# An antibody against a SpoVG family protein, round by round

The target is a SpoVG family protein from the Microgenomates group.

Target sequence: MEMRDVKIKVFIKDKGNLIANANVSINTVLFSFVTIKGFQIWKSDRFNERLQEQVNITPPTKQTYGRYTPQVFFEDKNKWFELEQMVYDAFNTERQKGNSKPATEEVNIDDIPDNL

Starting antibody, heavy chain (HC) and light chain (LC), each numbered straight through from its first residue: VH: EVQLQESGPSLVKPSQTLSLTCSVTGDSIERHAWSWIRKFPGNKLEYMGYIYNERNTNYHPSLKSRISITRDTSKNQHYLQLSSVTTEDTATYYCANGNPGYWGEGTLVTVSA VL: DIVLTQSPATLSVTPGDSVSLSCRASQSDDIPIHWYQQKSHESPRLLIKYVSLRMSGIPSRFSGSGSGTDFTLSINSVETEDFGMYFCQQYEKPPYTFGGGTKLEIK

Every structure and outcome here is a structure model's computed opinion of the interface; none of it was measured in a lab.

## The second and third heavy-chain loops

Q: Round 1. HC Y50 packs on target F47. HC Y52 packs on target F47, E53 and Q54, and its side chain hydrogen-bonds to the backbone of Q54. If we swap in the HC Y50->R + HC Y52->R variant, does the binder hold onto the target any differently?

A: Yes, it is predicted to lose hold, and by a large margin. The parent sequence stays as it was. The model no longer settles on a believable docking, so there are no new contacts to read. A likely reason is that two aromatic side chains facing F47 disappear at once.

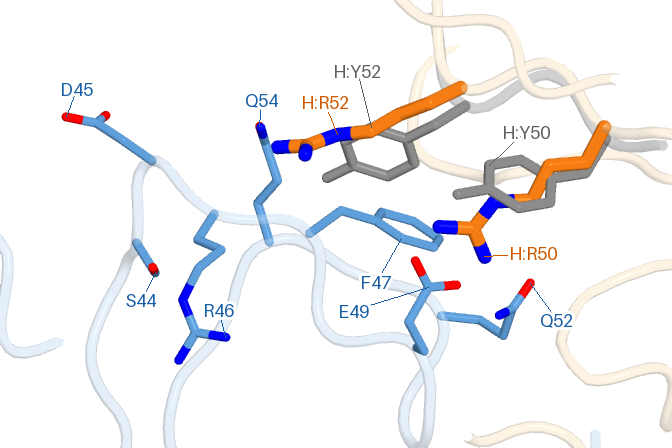
HC Y50->R and Y52->R near target F47, E49, Q52 and Q54, laid onto the earlier design's pose, with old side chains gray, new ones orange and target residues blue. Each close-up shows one of several predicted models, with close polar atoms joined by dashes; a bond that most other predictions lack is treated as absent in the text.

Q: Round 2. HC N58 has no steady contact with the target. The side chain of HC N99 hydrogen-bonds to the backbone of target R50 and packs on Q52. Does HC N58->K + HC N99->D cost us anything in binding to the target?

A: Yes, much of the predicted binding is lost, and the parent sequence is kept. Again no trustworthy docking emerges. Perhaps a charged side chain at 99 suits this spot less well than a neutral, polar one, but K58 arrives in the same round and can't be ruled out as the cause.

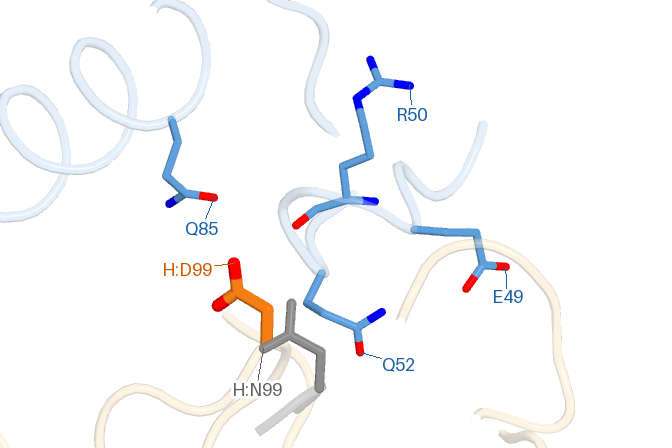
HC N99->D, with target E49, R50, Q52 and Q85.

Q: Round 3. HC S28 makes no steady contact, and HC Y50 packs on target F47. If we introduced HC S28->T + HC Y50->R, leaving Y52 in place, should we expect the binder to improve?

A: Yes, a plain improvement is expected, and this variant becomes the parent sequence. R50 still packs on F47 and now forms a salt bridge with target E49, while T28 still touches nothing steadily. LC L53 stops packing on M86. The new pairing of opposite charges probably helps, though the two substitutions are not tested apart.

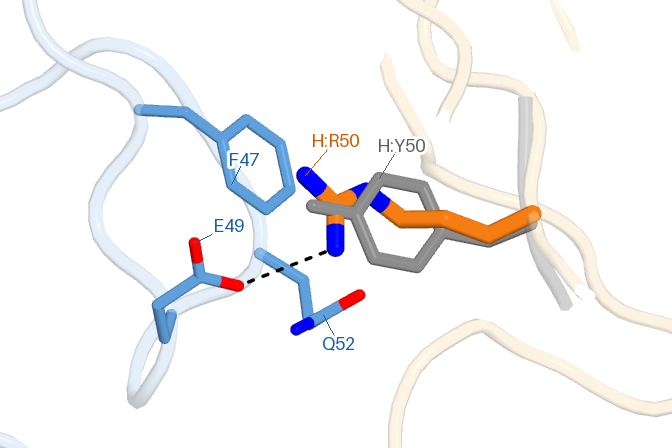
HC Y50->R, with target F47, E49 and Q52.

## The first heavy-chain loop and light-chain position 91

Q: Round 4. HC R31 sits close to target R95, positive charge near positive charge. HC H32 makes only slight contact with target N92 and Q96. What consequence does HC R31->H + HC H32->Q have for the binding of the binder to the target?

A: None to speak of; predicted binding is about unchanged, and the parent sequence stays. Yet the contacts shift: H31 packs on R95, Q32 packs on and hydrogen-bonds to Y88, HC A33 gains a backbone-to-backbone hydrogen bond with Q52, and LC L53 packs on M86. LC Y91 stops packing on E49. The contacts don't explain why these gains fail to register.

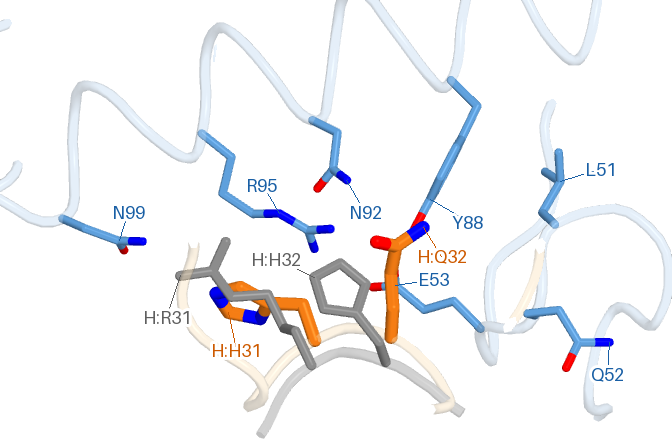
HC R31->H and H32->Q, with target L51, Q52, Y88, R95 and N99 among the residues drawn.

Q: Round 5. The same heavy-chain pair returns with a third substitution in LC Y91, which packs on target E49 and R50. Claim: the HC R31->H + HC H32->Q + LC Y91->A variant is a better binder than the parent sequence. Agree or disagree?

A: Agree; it is predicted to bind better, and it becomes the parent sequence. H31 packs on R95, Q32 packs on Y88, and the A33 backbone bond to Q52 appears again. A91 only grazes E49. Since the heavy-chain pair alone came out even in round 4, Y91->A seems to tip the balance in its company. The contacts show only a loss at 91, so the reason stays open.

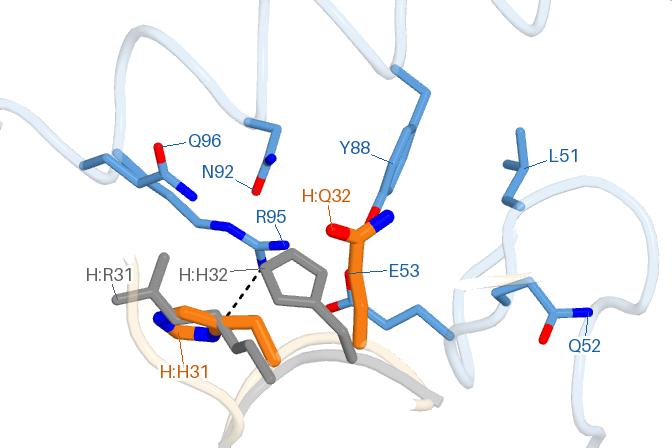
HC R31->H and H32->Q, with target L51, Q52, Y88, R95 and Q96 among the residues drawn.

## The third heavy-chain loop and the first light-chain loop

Q: Round 6. Neither HC P100 nor LC I31 has a steady contact with the target. If we swap in the HC P100->G + LC I31->P variant, does the binder hold onto the target any differently?

A: Yes, it is predicted to lose some hold, so the parent sequence remains. G100 touches nothing steadily and P31 only brushes N78. LC D30 gains a backbone hydrogen bond to N78, LC Y50 one to the backbone of R50, and LC L53 packs on Q85. Against that, HC N99 no longer packs on Q52 and LC E92 loses its salt bridge with R50. Those losses may outweigh the gains, but neither substitution can be singled out.

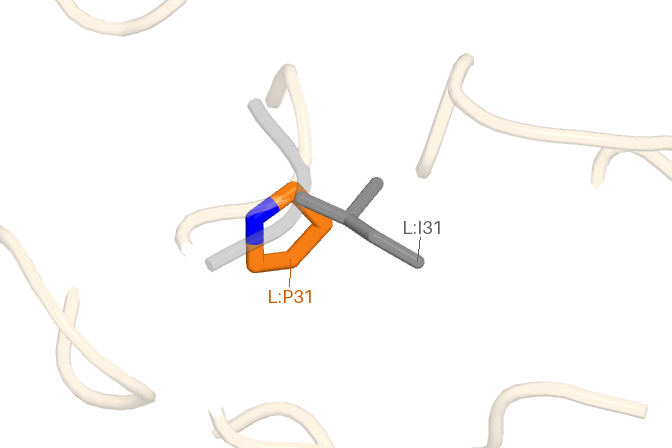
LC I31->P, with no target residue close enough to be drawn.

Q: Round 7. LC I31->P comes back with a different partner, at HC G98, which makes only slight contact with target Q52. Does HC G98->L + LC I31->P cost us anything in binding to the target?

A: No, it is predicted to gain binding, and it becomes the parent sequence. L98 packs on Q52. On the light chain, the D30 backbone hydrogen-bonds to N78, V51 packs on N78, and E92 moves its salt bridge from R50 to K77. Leucine offers a greasy side chain where glycine had none, which may help; I31->P was also present in round 6's decline, so it is no guarantee by itself.

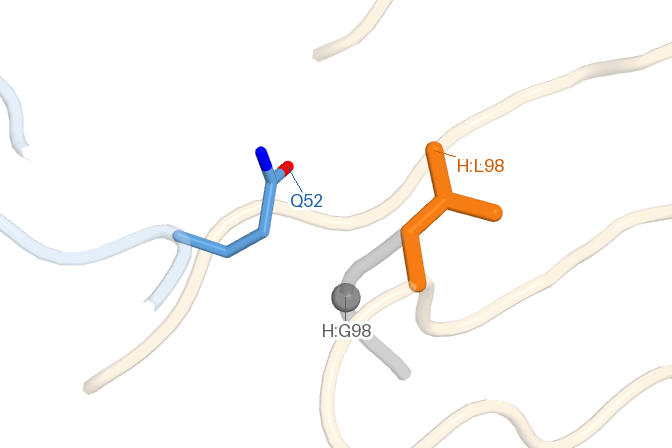
HC G98->L, with target Q52.

Q: Round 8. HC R50 packs on target F47 and holds a salt bridge with E49. The HC N99 side chain hydrogen-bonds to Q85 and to the backbone of L51, and packs on L51 and Q52. If we introduced HC R50->W + HC N99->H, should we expect the binder to improve?

A: No, expect a steep decline; the parent sequence stays. The model finds no docking it can stand behind. Tryptophan can't replace arginine's salt bridge, and histidine is bulkier than asparagine; either could contribute, and the round doesn't separate them.

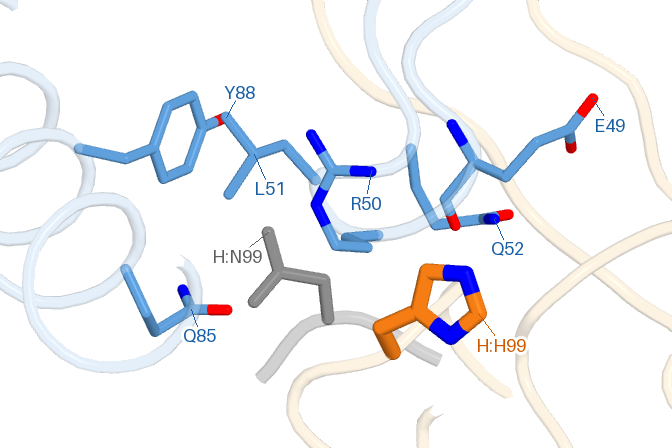
HC N99->H laid onto the earlier design's pose, with target R50, L51, Q52, Q85 and Y88 among the residues drawn.

Q: Round 9. LC D29 hydrogen-bonds through its backbone to target K77, and LC D30 does so to K77 and N78. What consequence does LC D29->L + LC D30->P have for the binding of the binder to the target?

A: Binding is predicted to become weaker, and the parent sequence is kept. Neither new residue has a steady contact. V51 leaves N78, and E92 swings from K77 back to R50. Proline restricts the backbone, which may disturb a loop that works through its backbone, though D29->L changes alongside it.

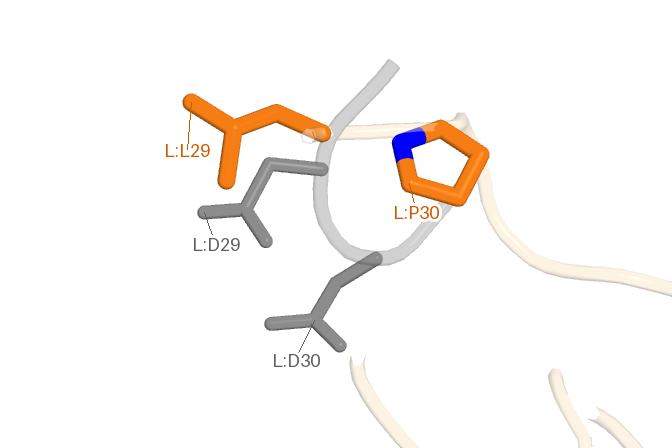
LC D29->L and D30->P, the old binder laid onto the new pose, with no target residue close enough to be drawn.

Q: Round 10. HC R50 still packs on target F47 and pairs with E49; LC P32 packs on F81; LC Y96 hydrogen-bonds to and packs on E49 and Q52. Claim: the HC R50->S + LC P32->A + LC Y96->F variant is a better binder than the parent sequence. Agree or disagree?

A: Disagree; it is predicted to bind far worse, and the parent sequence stands. No dependable docking is left to inspect. Serine can't form the salt bridge and phenylalanine lacks tyrosine's hydroxyl, so lost polar contacts are a fair guess, with the blame shared among three changes.

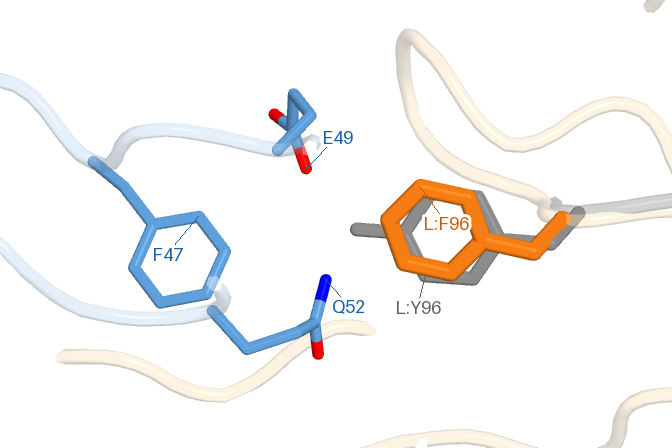
LC Y96->F laid onto the earlier design's pose, with target F47, E49 and Q52.

## Heavy-chain loops, from edge to center

Q: Round 11. HC D27 hydrogen-bonds to target Q96, while HC P100 has no steady contact. If we swap in the HC D27->N + HC P100->G variant, does the binder hold onto the target any differently?

A: Yes, it is predicted to hold on better, and it becomes the parent sequence. Oddly, contacts are only lost: N27 and G100 touch nothing steadily, Q32 no longer packs on Y88, L98 no longer packs on Q52, and N99 drops its bond to the backbone of L51. The contacts don't account for the gain. P100->G also took part in round 6's decline, so its effect seems to depend on its surroundings.

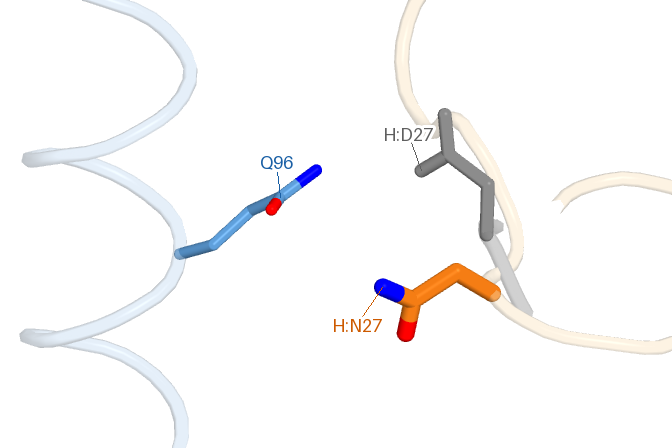
HC D27->N, with target Q96.

Q: Round 12. HC S35 only grazes target Q52. HC Y52 packs on F47, E53 and Q54, and its side chain bonds to the backbone of Q54. Does HC S35->G + HC Y52->I cost us anything in binding to the target?

A: Yes, a large share of predicted binding is lost, and the parent sequence stays. I52 packs on F47 alone, and G35 has no steady contact. L98 packs on Q52 and N99 on Y88, but Q32 loses its bond to the backbone of L51, and LC P94 and Y96 stop packing on E49. Isoleucine is greasy but has neither ring nor hydroxyl, a likely part of the trouble.

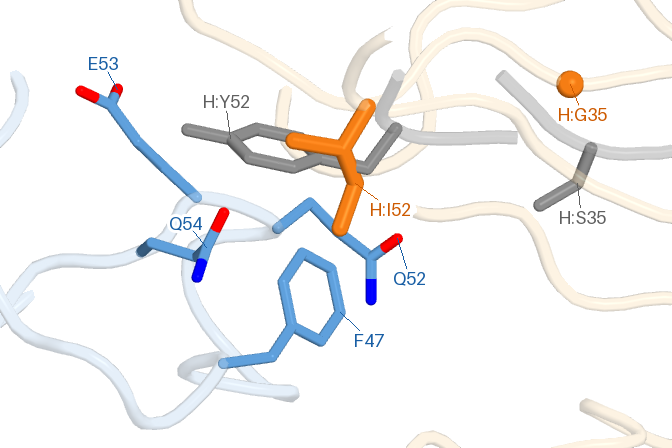
HC S35->G and Y52->I, with target F47, Q52, E53 and Q54.

Q: Round 13. HC T28 slightly touches target Q96, HC E30 hydrogen-bonds to N99, and LC I33 slightly touches N78. If we introduced HC T28->M + HC E30->P + LC I33->Y, should we expect the binder to improve?

A: No, expect a decline; the parent sequence is unchanged. M28 gains a backbone hydrogen bond to Q96 and P30 packs on Q96, but Y33 has no steady contact. LC D30 loses its backbone bonds to K77 and N78, and LC S52 its bond to K79. Proline's side chain can't replace glutamate's hydrogen bond, one plausible factor among three changes.

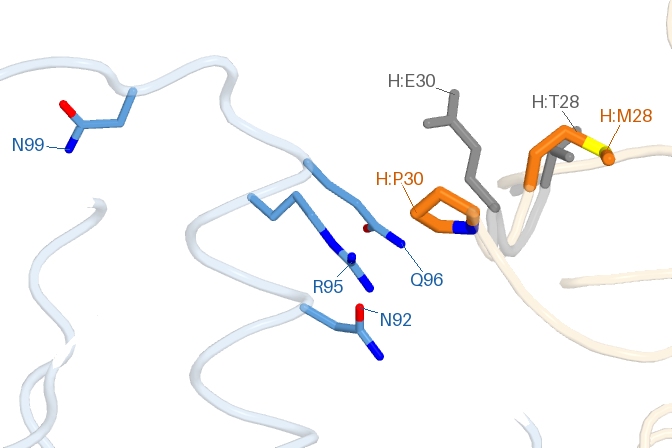
HC T28->M and E30->P, with target N92, R95, Q96 and N99.

## Where both chains meet the target's helices

Q: Round 14. The HC Q32 side chain hydrogen-bonds to target Y88 and the backbone of L51, and packs on Q52. LC Y50 packs on R50, F81, E82 and Q85, and hydrogen-bonds to Q85. What consequence does HC Q32->N + LC Y50->L have for the binding of the binder to the target?

A: Binding is predicted to become weaker, so the parent sequence stays. N32 keeps its partners and adds a bond to the backbone of Q52. L50 packs on the same four residues but loses the bond to Q85, since leucine has no hydroxyl; that may be the cost. HC N27 bonds to Q96, LC P32 packs on R50 and LC K49 on Q85, while HC H31 leaves E53.

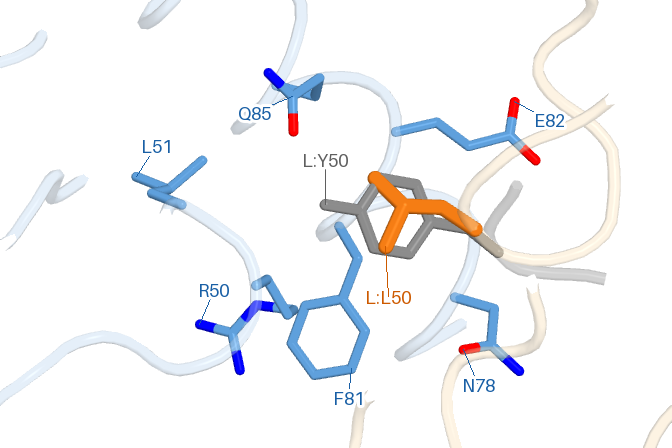
LC Y50->L, with target R50, F81, E82 and Q85 among the residues drawn.

Q: Round 15. HC I29 barely meets target N92, and LC L53 packs on E82. Claim: the HC I29->Y + LC L53->W variant is a better binder than the parent sequence. Agree or disagree?

A: Disagree; it is predicted to be about equal, and the parent sequence stays. W53 spreads over M3, E82, Q85 and M86, while Y29 has no steady contact. The contacts don't say why the broader packing brings no benefit.

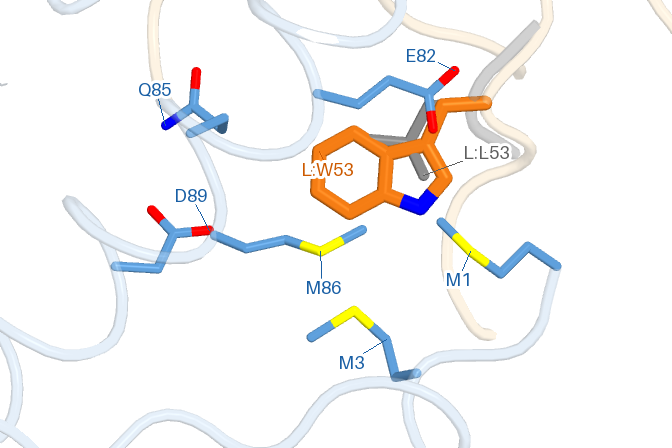
LC L53->W, with target M3, E82, Q85 and M86 among the residues drawn.

## The best design and what this target wants

Q: Which design finishes ahead?

A: The variant from round 11, predicted to be far better than the starting antibody.

Best design: VH: EVQLQESGPSLVKPSQTLSLTCSVTGNTIEHQAWSWIRKFPGNKLEYMGRIYNERNTNYHPSLKSRISITRDTSKNQHYLQLSSVTTEDTATYYCANLNGGYWGEGTLVTVSA VL: DIVLTQSPATLSVTPGDSVSLSCRASQSDDPPIHWYQQKSHESPRLLIKYVSLRMSGIPSRFSGSGSGTDFTLSINSVETEDFGMYFCQQAEKPPYTFGGGTKLEIK

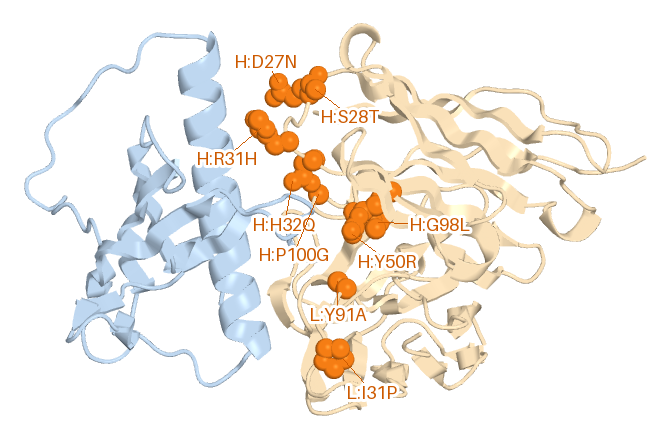
The whole final complex, target pale blue and binder pale orange, with side chains that differ from the start as orange spheres.

Q: What do the predictions favor in a binder for this target?

A: At HC 52, they favor tyrosine, which covers F47 and reaches the backbone of Q54; arginine and isoleucine both came with steep losses, each beside another change. At HC 50, they favor arginine, which packs on F47 and pairs with E49. Tryptophan and serine there went with collapse, again in company. HC 99 seems to want a small, neutral, polar asparagine, since neither aspartate nor histidine was tolerated in the combinations tried.

On the light chain, tyrosine at 50 looks better than leucine, probably for its bond to Q85, and tyrosine at 96 looks worth keeping for E49 and Q52. D29 and D30 meet K77 and N78 through their backbones, so leucine and proline there look risky. Position 91 favors small alanine over tyrosine, at least beside HC H31 and Q32. Position 53 seems more forgiving.

What to avoid, then, is stripping the aromatic and polar contacts around F47, E49 and Q52, or counting contacts as proof: round 11 gained while losing several, and round 15 added some for nothing.